# Designing a nanobody against a secreted Maribacter protein

The target is a putative secreted protein from Maribacter, annotated as a Por secretion system target. The binder is a 112-residue nanobody.

Target sequence: MKKIYLLLLIVVSYTVSSQEDKNSFNNSGSEIAEFKLYPNPVSNGLVYITTKNNNEKEVIIYDVFGEIVLTNRINNKNLDVSRLVSGVYVVTVIENEKSTSRKLVVK

Starting nanobody: EVQLVESGGGLVQAGGSLRLSCVASGITVSKSILAWYRQPPGNERDWVATIYLPAIIYADSVKGRFTVSRDNAKNTLYLQMNSLEPEDTATYYCWDHKNKIWGQGTLVTVSS

Backbone model:
């Protein structure tokens, strides 16, 4: 009984770690075409965001408690996240009244 | 003055549905970062959802059951709550991120 319970806990923890952002978020309406956010995980404080149109983007980053920890408007692909401590975040990007959200792992 | 007024709370059976309203004044809902939080009796306030249209983000505990929407003509934010569970019992608050203003809250009680 205890051995099976421990194995189930390990499997649940592993699967939760491997389940990523795309199934967890409910976007209102259309997503941004050709959206890319990289690297993920990020270790050097710099994230690139590219889209089909590469227009001005509004970026909002939330922690797991729903607190907004960063807001920025970017005209290029560069997003500085060096002020964020290690953890898991949700990055929401708005471009031309479309939005996309992704989980970001900061190392 | 920024003011948020929640309503629509009440007693509902498990598995039931309820829609909460947050009427805003002094801000424009369509241009604001607004959130729903809840505080279970005797516990800390928990995040439920944040809206900054077109983006809406939900806490994992409510995803698929709760839906945020708005009515721009009434300057009102809604929280549609479906498949309610006793663990959803809480006072629900609307929050304006820019001005750091809470509403007074509306109590939701889910009976089993």
């Amino acid at each position: 009984m205890k051995k099976i319970y421990l194995l189930l806990l390990i499997v649940v923890s592993y699967t939760v770690s491997s389940q990523e952002d795309k199934n967890s978020f409910n976007n209102s309406g259309s997503e941004i075409a050709e959206f890319k956010l990289y690297p993920n995980p990020v270790s050097n404080g710099l994230v690139y965001i590219t889209t089909k149109n590469n227009n001005e983007k509004e970026v909002i980053i939330y922690d797991v408690f729903g607190e907004i920890v960063l807001t920025n408007r970017i005209n290029n692909k560069n997003l500085d996240v060096s002020r964020l401590v290690s953890g898991v975040y949700v990055v929401t990007v708005i471009e031309n009244e479309k939005s996309t959200s992704r989980k970001l792992v900061v190392k | 003055e920024v003011q948020l007024v929640e309503s629509g709370g009440g007693l509902v059976q498990a598995g039931g549905s309820l829609r909460l309203s947050c009427v805003a004044s002094g801000i424009t809902v369509s241009k604001s970062i607004l959130a729903w939080y809840r505080q279970p009796p005797g516990n800390e306030r928990d995040w439920v959802a944040t809206i900054y249209l077109p983006a809406i983000i939900y806490a994992d505990s409510v995803k698929g059951r709760f839906t945020v929407s708005r009515d721009n003509a009434k300057n009102t934010l809604y929280l549609q709550m479906n498949s309610l569970e006793p663990e959803d019992t809480a006072t629900y608050y609307c929050w304006d991120h820019k001005n750091k203003i809470w509403g007074q809250g509306t109590l939701v009680t889910v009976s089993s």

The site spans strand residues of the target, including E58, I60, Y62 and I94, and loop residues, including S28, F65, G66, I68, E97 and K98. Numbering runs sequentially along each chain, without an antibody scheme.

All structures and outcomes here come from computer modelling, and none has been measured. Every replacement is made in the binder, on the current lead, which is the best design so far and initially the starting nanobody.

## Mutant 1

Problem: H to L at position 97 alters a CDR3 residue resting on target I68. Does predicted affinity rise or fall?

Solution: It falls, and no reliable binding pose emerges. Leucine might seem a natural partner for isoleucine, but histidine's ring or polarity may matter here.

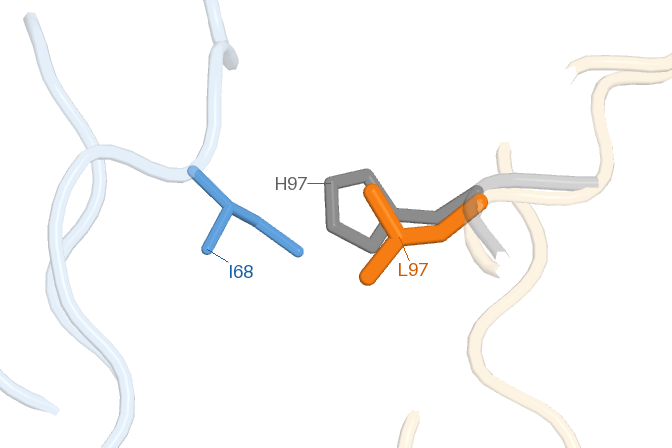
H to L at position 97 is overlaid on the earlier pose near target I68, with the old side chain gray, the new one orange and target residues blue. Throughout, dashed lines are the polar contacts of just the one model drawn; only those that persist from model to model count as bonds in the text.

## Mutant 2

Problem: Binder Y52, in CDR2, hydrogen-bonds to target E58 and packs against E58, I60 and I94. Describe the predicted effect of Y to D at position 52.

Solution: Decline. The model finds no convincing pose. Aspartate probably sacrifices the ring's packing while bringing negative charge toward E58.

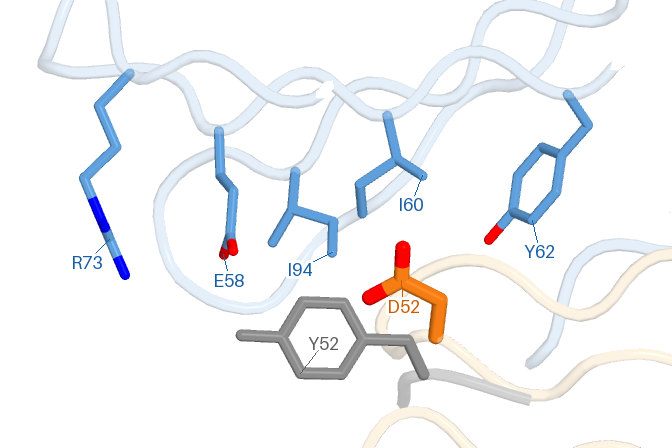
Y to D at position 52 is overlaid on the earlier pose near target E58, I60 and I94.

## Mutant 3

Problem: Binder I56, in CDR2, lies against target S28. Should we worry that I to P at position 56 might spoil binding?

Solution: Yes, binding is predicted to worsen, with no dependable pose. Proline restricts the backbone and lacks an amide hydrogen, which may distort CDR2.

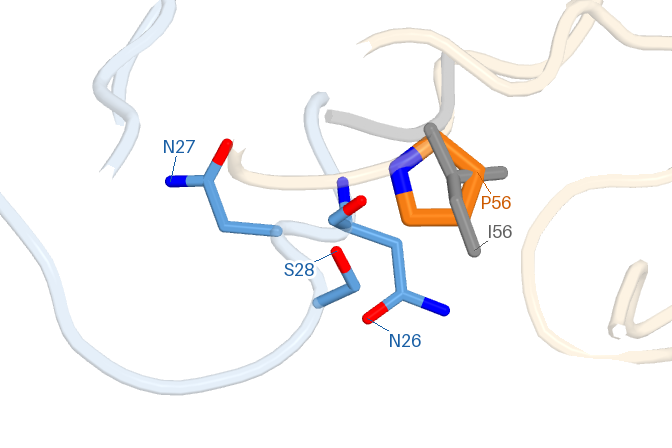
I to P at position 56 is overlaid on the earlier pose near target N26, N27 and S28.

## Mutant 4

Problem: T to W at position 50 accompanies I to P at position 56. The original CDR2 residues touch target Y62 and S28, respectively. Is this an improvement over the current lead?

Solution: No, it is a predicted step backward, and the pose is uncertain. Tryptophan may crowd Y62, but proline alone already does harm, so tryptophan's share is unknown.

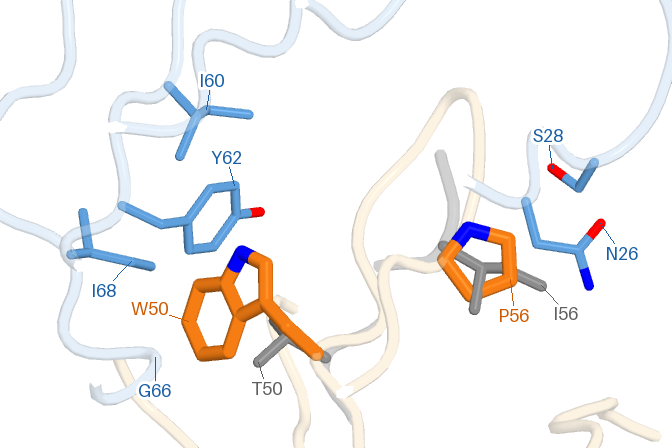
T to W at position 50 and I to P at position 56 are overlaid on the earlier pose near target Y62 and S28.

## Mutant 5

Problem: Binder P54, in CDR2, packs against target I94, E97 and K98. Would you expect P to S at position 54 to help engagement?

Solution: No, predicted engagement is about the same, so the current lead stays. In a shifted pose, serine hydrogen-bonds to the backbone of target E97, its own backbone bonds to target S99, and binder L53 settles against I94. These gains may simply offset proline's lost packing.

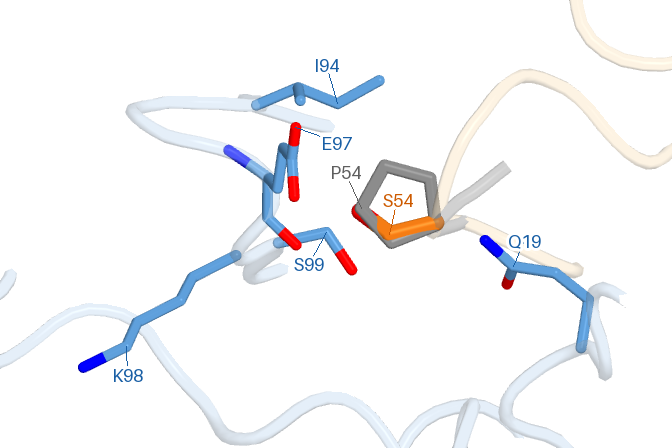
P to S at position 54 is shown near target I94, E97, K98 and S99, with the old binder overlaid on the new pose.

## Mutant 6

Problem: Binder T50 sits against target Y62. Is T to D at position 50 beneficial, detrimental or neutral?

Solution: Detrimental, by prediction, with no trustworthy pose. Shielding a carboxylate from water beside an aromatic ring is probably costly.

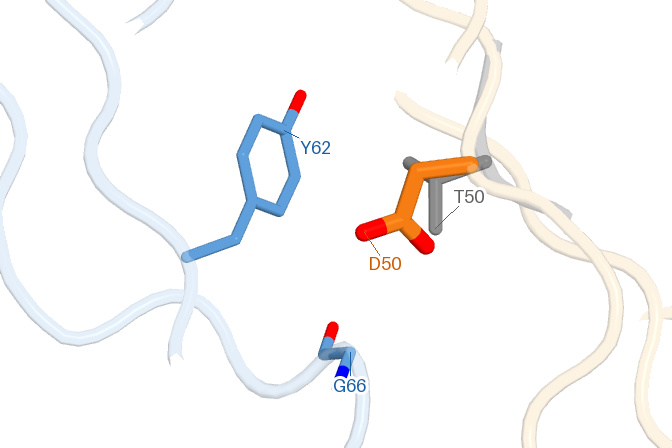
T to D at position 50 is overlaid on the earlier pose near target Y62 and G66.

## Mutant 7

Problem: Y to W at position 52 comes with I to T at position 56. The tyrosine contacts target E58, I60 and I94, and the isoleucine contacts S28. Does the mutant gain or lose affinity?

Solution: It is predicted to lose affinity and has no clear pose. Losing tyrosine's hydroxyl is a plausible cause, though this pair cannot separate the two replacements.

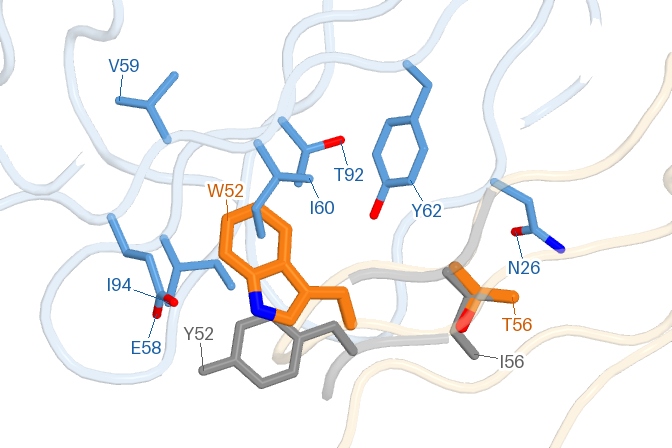
Y to W at position 52 and I to T at position 56 are overlaid on the earlier pose near target N26, E58, I60 and I94.

## Mutant 8

Problem: Y to T at position 52 replaces the ring that meets target E58, I60 and I94. What is the predicted consequence?

Solution: Decline. The complex cannot be placed reliably. Threonine keeps a hydroxyl but is probably too short to reach E58 or cover the isoleucines.

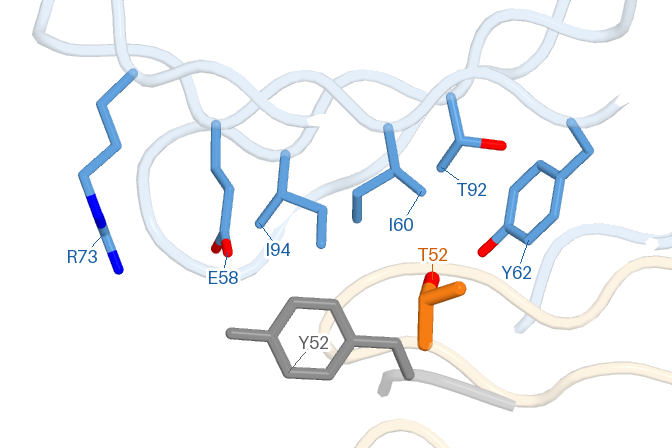
Y to T at position 52 is overlaid on the earlier pose near target E58, I60 and I94.

## Mutant 9

Problem: Y to W at position 52, now alone, changes the residue bonded to target E58. Is there cause for concern?

Solution: Yes, modelled binding worsens and no firm pose appears. This replacement could by itself account for mutant 7. Aromaticity is apparently insufficient without tyrosine's shape and hydroxyl.

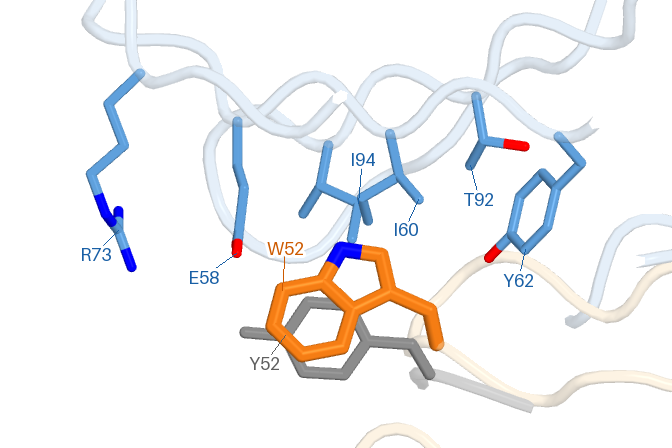
Y to W at position 52 is overlaid on the earlier pose near target E58, I60 and I94.

## Mutant 10

Problem: Binder I33, in CDR1, packs against target I68. Does I to T at position 33 improve on the current lead?

Solution: No, the prediction is a step backward, without a credible pose. Smaller, more polar threonine likely covers I68 less well.

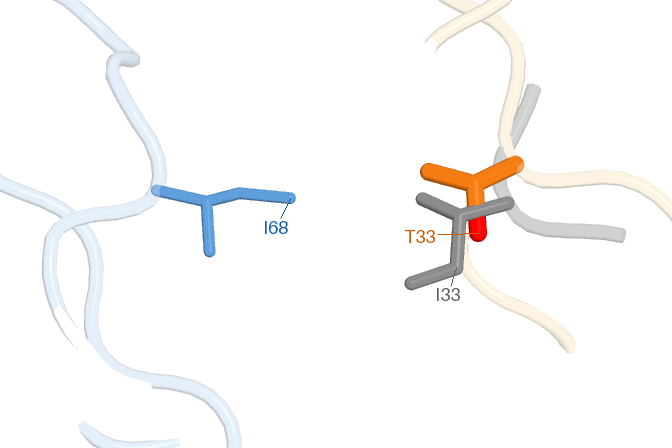
I to T at position 33 is shown with target I68.

## Mutant 11

Problem: H to F at position 97 changes the ring lying on target I68. Would you expect it to help?

Solution: No, it is expected to hinder engagement, and the pose is unresolved. Both leucine and phenylalanine fare poorly, suggesting that this position benefits from a polar group.

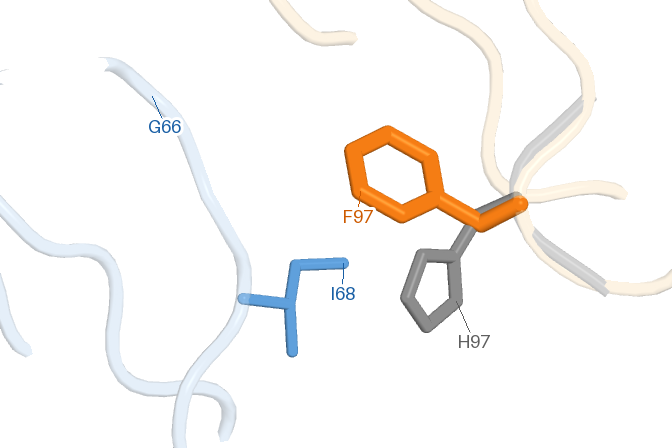
H to F at position 97 is overlaid on the earlier pose near target G66 and I68.

## Mutant 12

Problem: Binder L53, in CDR2, only grazes target S28 and I94. Choose a label for L to K at position 53: beneficial, detrimental or neutral.

Solution: Beneficial, by a large predicted margin, and this becomes the current lead. The pose shifts, and lysine forms a salt bridge with target E58. That pairing apparently outweighs repulsion from nearby target R73, while little leucine contact is given up.

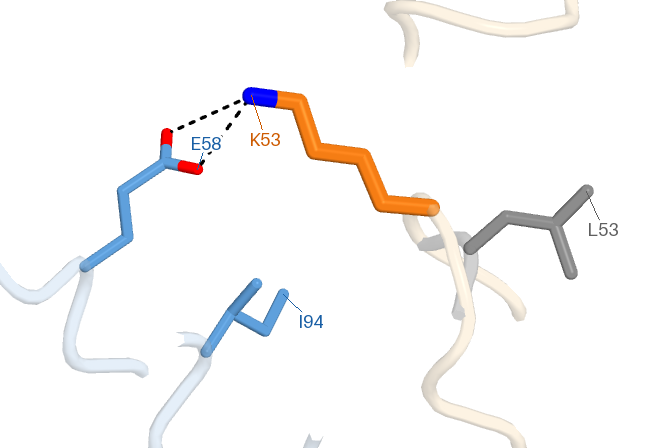
L to K at position 53 is shown near target E58 and I94, with the old binder overlaid on the new pose.

## Mutant 13

Problem: I to L at position 57, in CDR2, accompanies H to Y at position 97. The old residues pack on target Y62 and I68, respectively. Does affinity rise or fall?

Solution: Predicted affinity rises, and both replacements enter the current lead. In a shifted pose, each keeps its contact and adds another: leucine reaches target V90 and tyrosine reaches target T71. Broader packing probably helps, but this mutant cannot divide the credit.

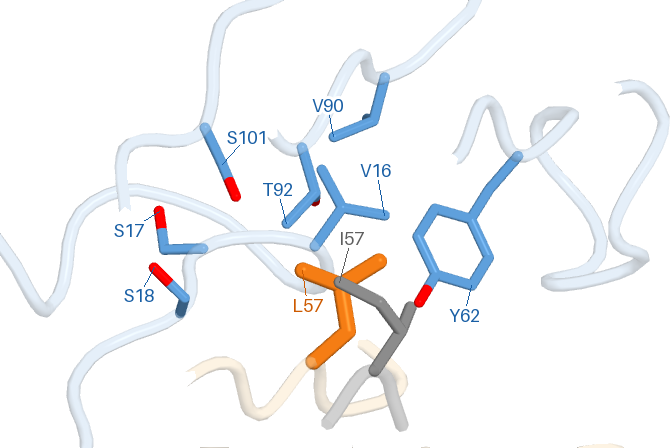
I to L at position 57 is shown with target Y62, V90 and T92.

## Mutant 14

Problem: Binder Y52 still packs on target E58, I60 and I94 and hydrogen-bonds to E58. Sum up Y to R at position 52.

Solution: Decline. The predicted loss is large, and no reliable pose remains. Arginine could in principle pair with E58, but it likely fits the isoleucines poorly and adds positive charge beside binder K53.

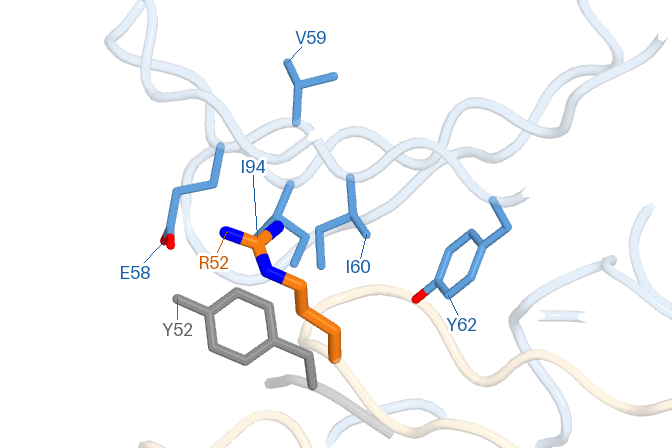
Y to R at position 52 is overlaid on the earlier pose near target E58, I60 and I94.

## Mutant 15

Problem: Binder Y58, in CDR2, just brushes target K22. Should Y to E at position 58 worry us?

Solution: No, it seems to leave predicted binding alone, and it is not kept. The pose shifts, and glutamate merely skims target S24, forming no salt bridge with K22. The position appears peripheral.

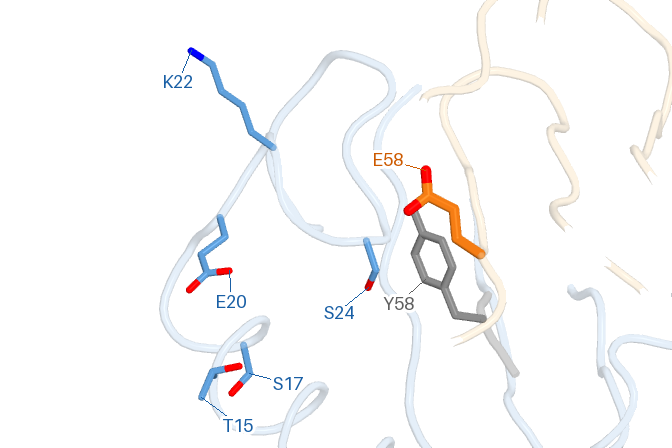
Y to E at position 58 is shown with target K22 and S24.

## Mutant 16

Problem: Binder P54 rests on target I94, E97 and K98. Is P to V at position 54 an improvement?

Solution: Yes, a predicted improvement, and it becomes the current lead. The pose shifts, and valine packs on E97 and K98 but not I94, so the contacts do not explain the gain. Valine may free the backbone while keeping nonpolar bulk that serine lacks.

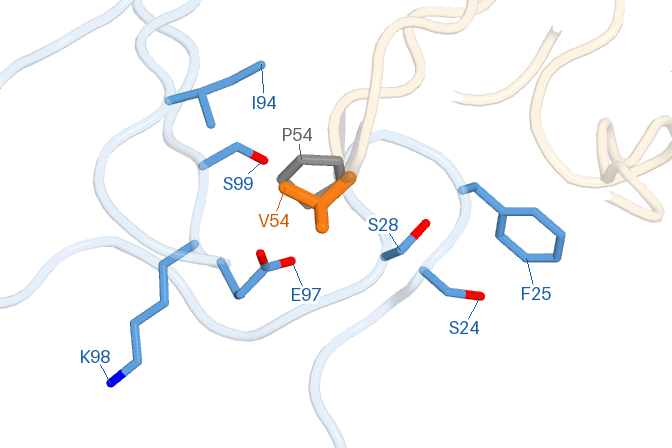
P to V at position 54 is shown with target I94, E97 and K98.

## Mutant 17

Problem: I to Y at position 33 comes with I to T at position 56. Binder I33 now packs on target I60 and I68, while I56 only grazes F25, N26 and N27. Would you expect the pair to help?

Solution: No, modelled engagement seems unaffected, and neither replacement is kept. Tyrosine retains both contacts and adds target T71, while threonine makes no lasting contact. As the pose shifts, binder Y97 trades T71 for target E67, binder Y37 loses its hydrogen bond to E67, and both bond to the backbone of target G66. Gains and losses may cancel.

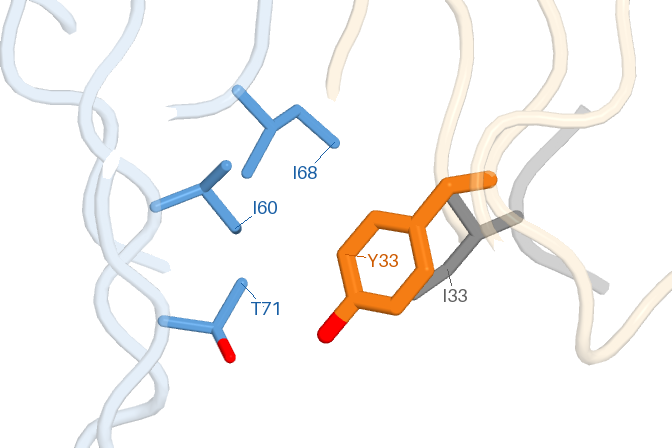
I to Y at position 33 is shown with target I60, I68 and T71.

## Mutant 18

Problem: Binder A55, in CDR2, sits against target I94. Is A to D at position 55 beneficial, detrimental or neutral?

Solution: Strongly detrimental, in the prediction. In a shifted pose, aspartate touches target T92, I94 and S99 and hydrogen-bonds to S99. Those extra contacts probably cannot repay the cost of pressing a charge against nonpolar I94.

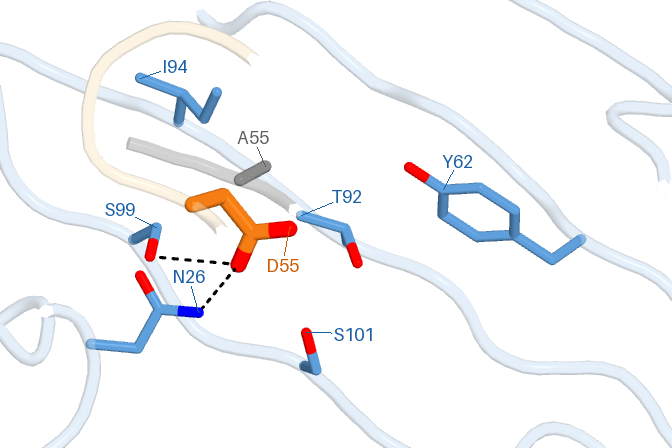
A to D at position 55 is shown with target T92, I94 and S99.

## Mutant 19

Problem: L to I at position 57 restores the starting residue where leucine packs on target Y62 and V90. Does the mutant gain or lose affinity?

Solution: It is predicted to lose affinity, so leucine stays. The pose shifts, and isoleucine keeps Y62 but misses V90. Leucine branches farther from the backbone, which likely supplies the reach and suggests it contributes to the gain in mutant 13.

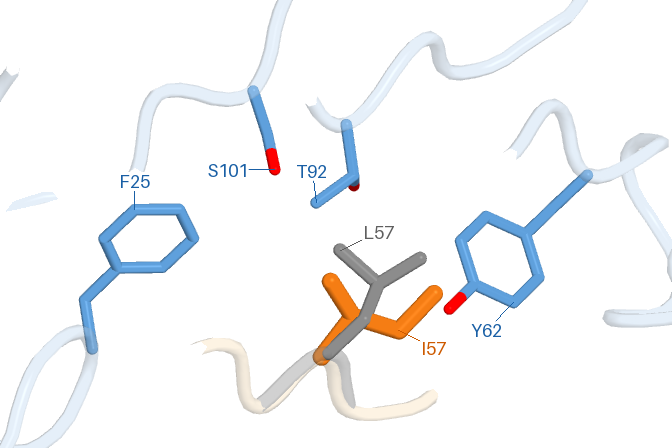
L to I at position 57 is shown near target Y62 and T92, with the old binder overlaid on the new pose.

## What the target wants from a binder

The best design is mutant 16, which carries L to K at position 53, P to V at position 54, I to L at position 57 and H to Y at position 97. It has a confidently modelled interface and is predicted to bind far better than the start.

Final nanobody: EVQLVESGGGLVQAGGSLRLSCVASGITVSKSILAWYRQPPGNERDWVATIYKVAILYADSVKGRFTVSRDNAKNTLYLQMNSLEPEDTATYYCWDYKNKIWGQGTLVTVSS

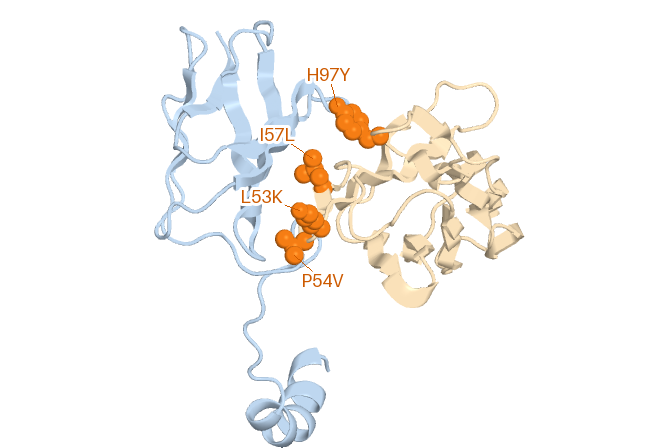
The final complex shows the target in pale blue, the binder in pale orange and the side chains that differ from the start as orange spheres.

The predictions favor an interface built around CDR2. Binder Y52 hydrogen-bonds to target E58 while covering I60 and I94, and positively charged K53 pairs with the same glutamate. Nonpolar side chains suit the neighboring positions: valine at 54 against target E97 and K98, small alanine at 55 against I94, and leucine at 57 across Y62 and V90. Compact, uncharged T50 also meets Y62.

Around target I68, the predictions favor a sizeable hydrophobic residue at binder position 33 and a ring with a polar group at 97, although tyrosine there is never tested alone. Framework residues complete the modelled interface, with binder W47 on target F65 and G66, Y37 bonded to E67, and T67 on F25.

The predictions argue against every tested substitute for binder Y52, aspartate at 50 or 55, proline at 56, threonine at 33, isoleucine at 57, and leucine or phenylalanine at 97. Added contacts alone are a poor guide, since charge appears to pay off where it meets an opposite charge without displacing important packing.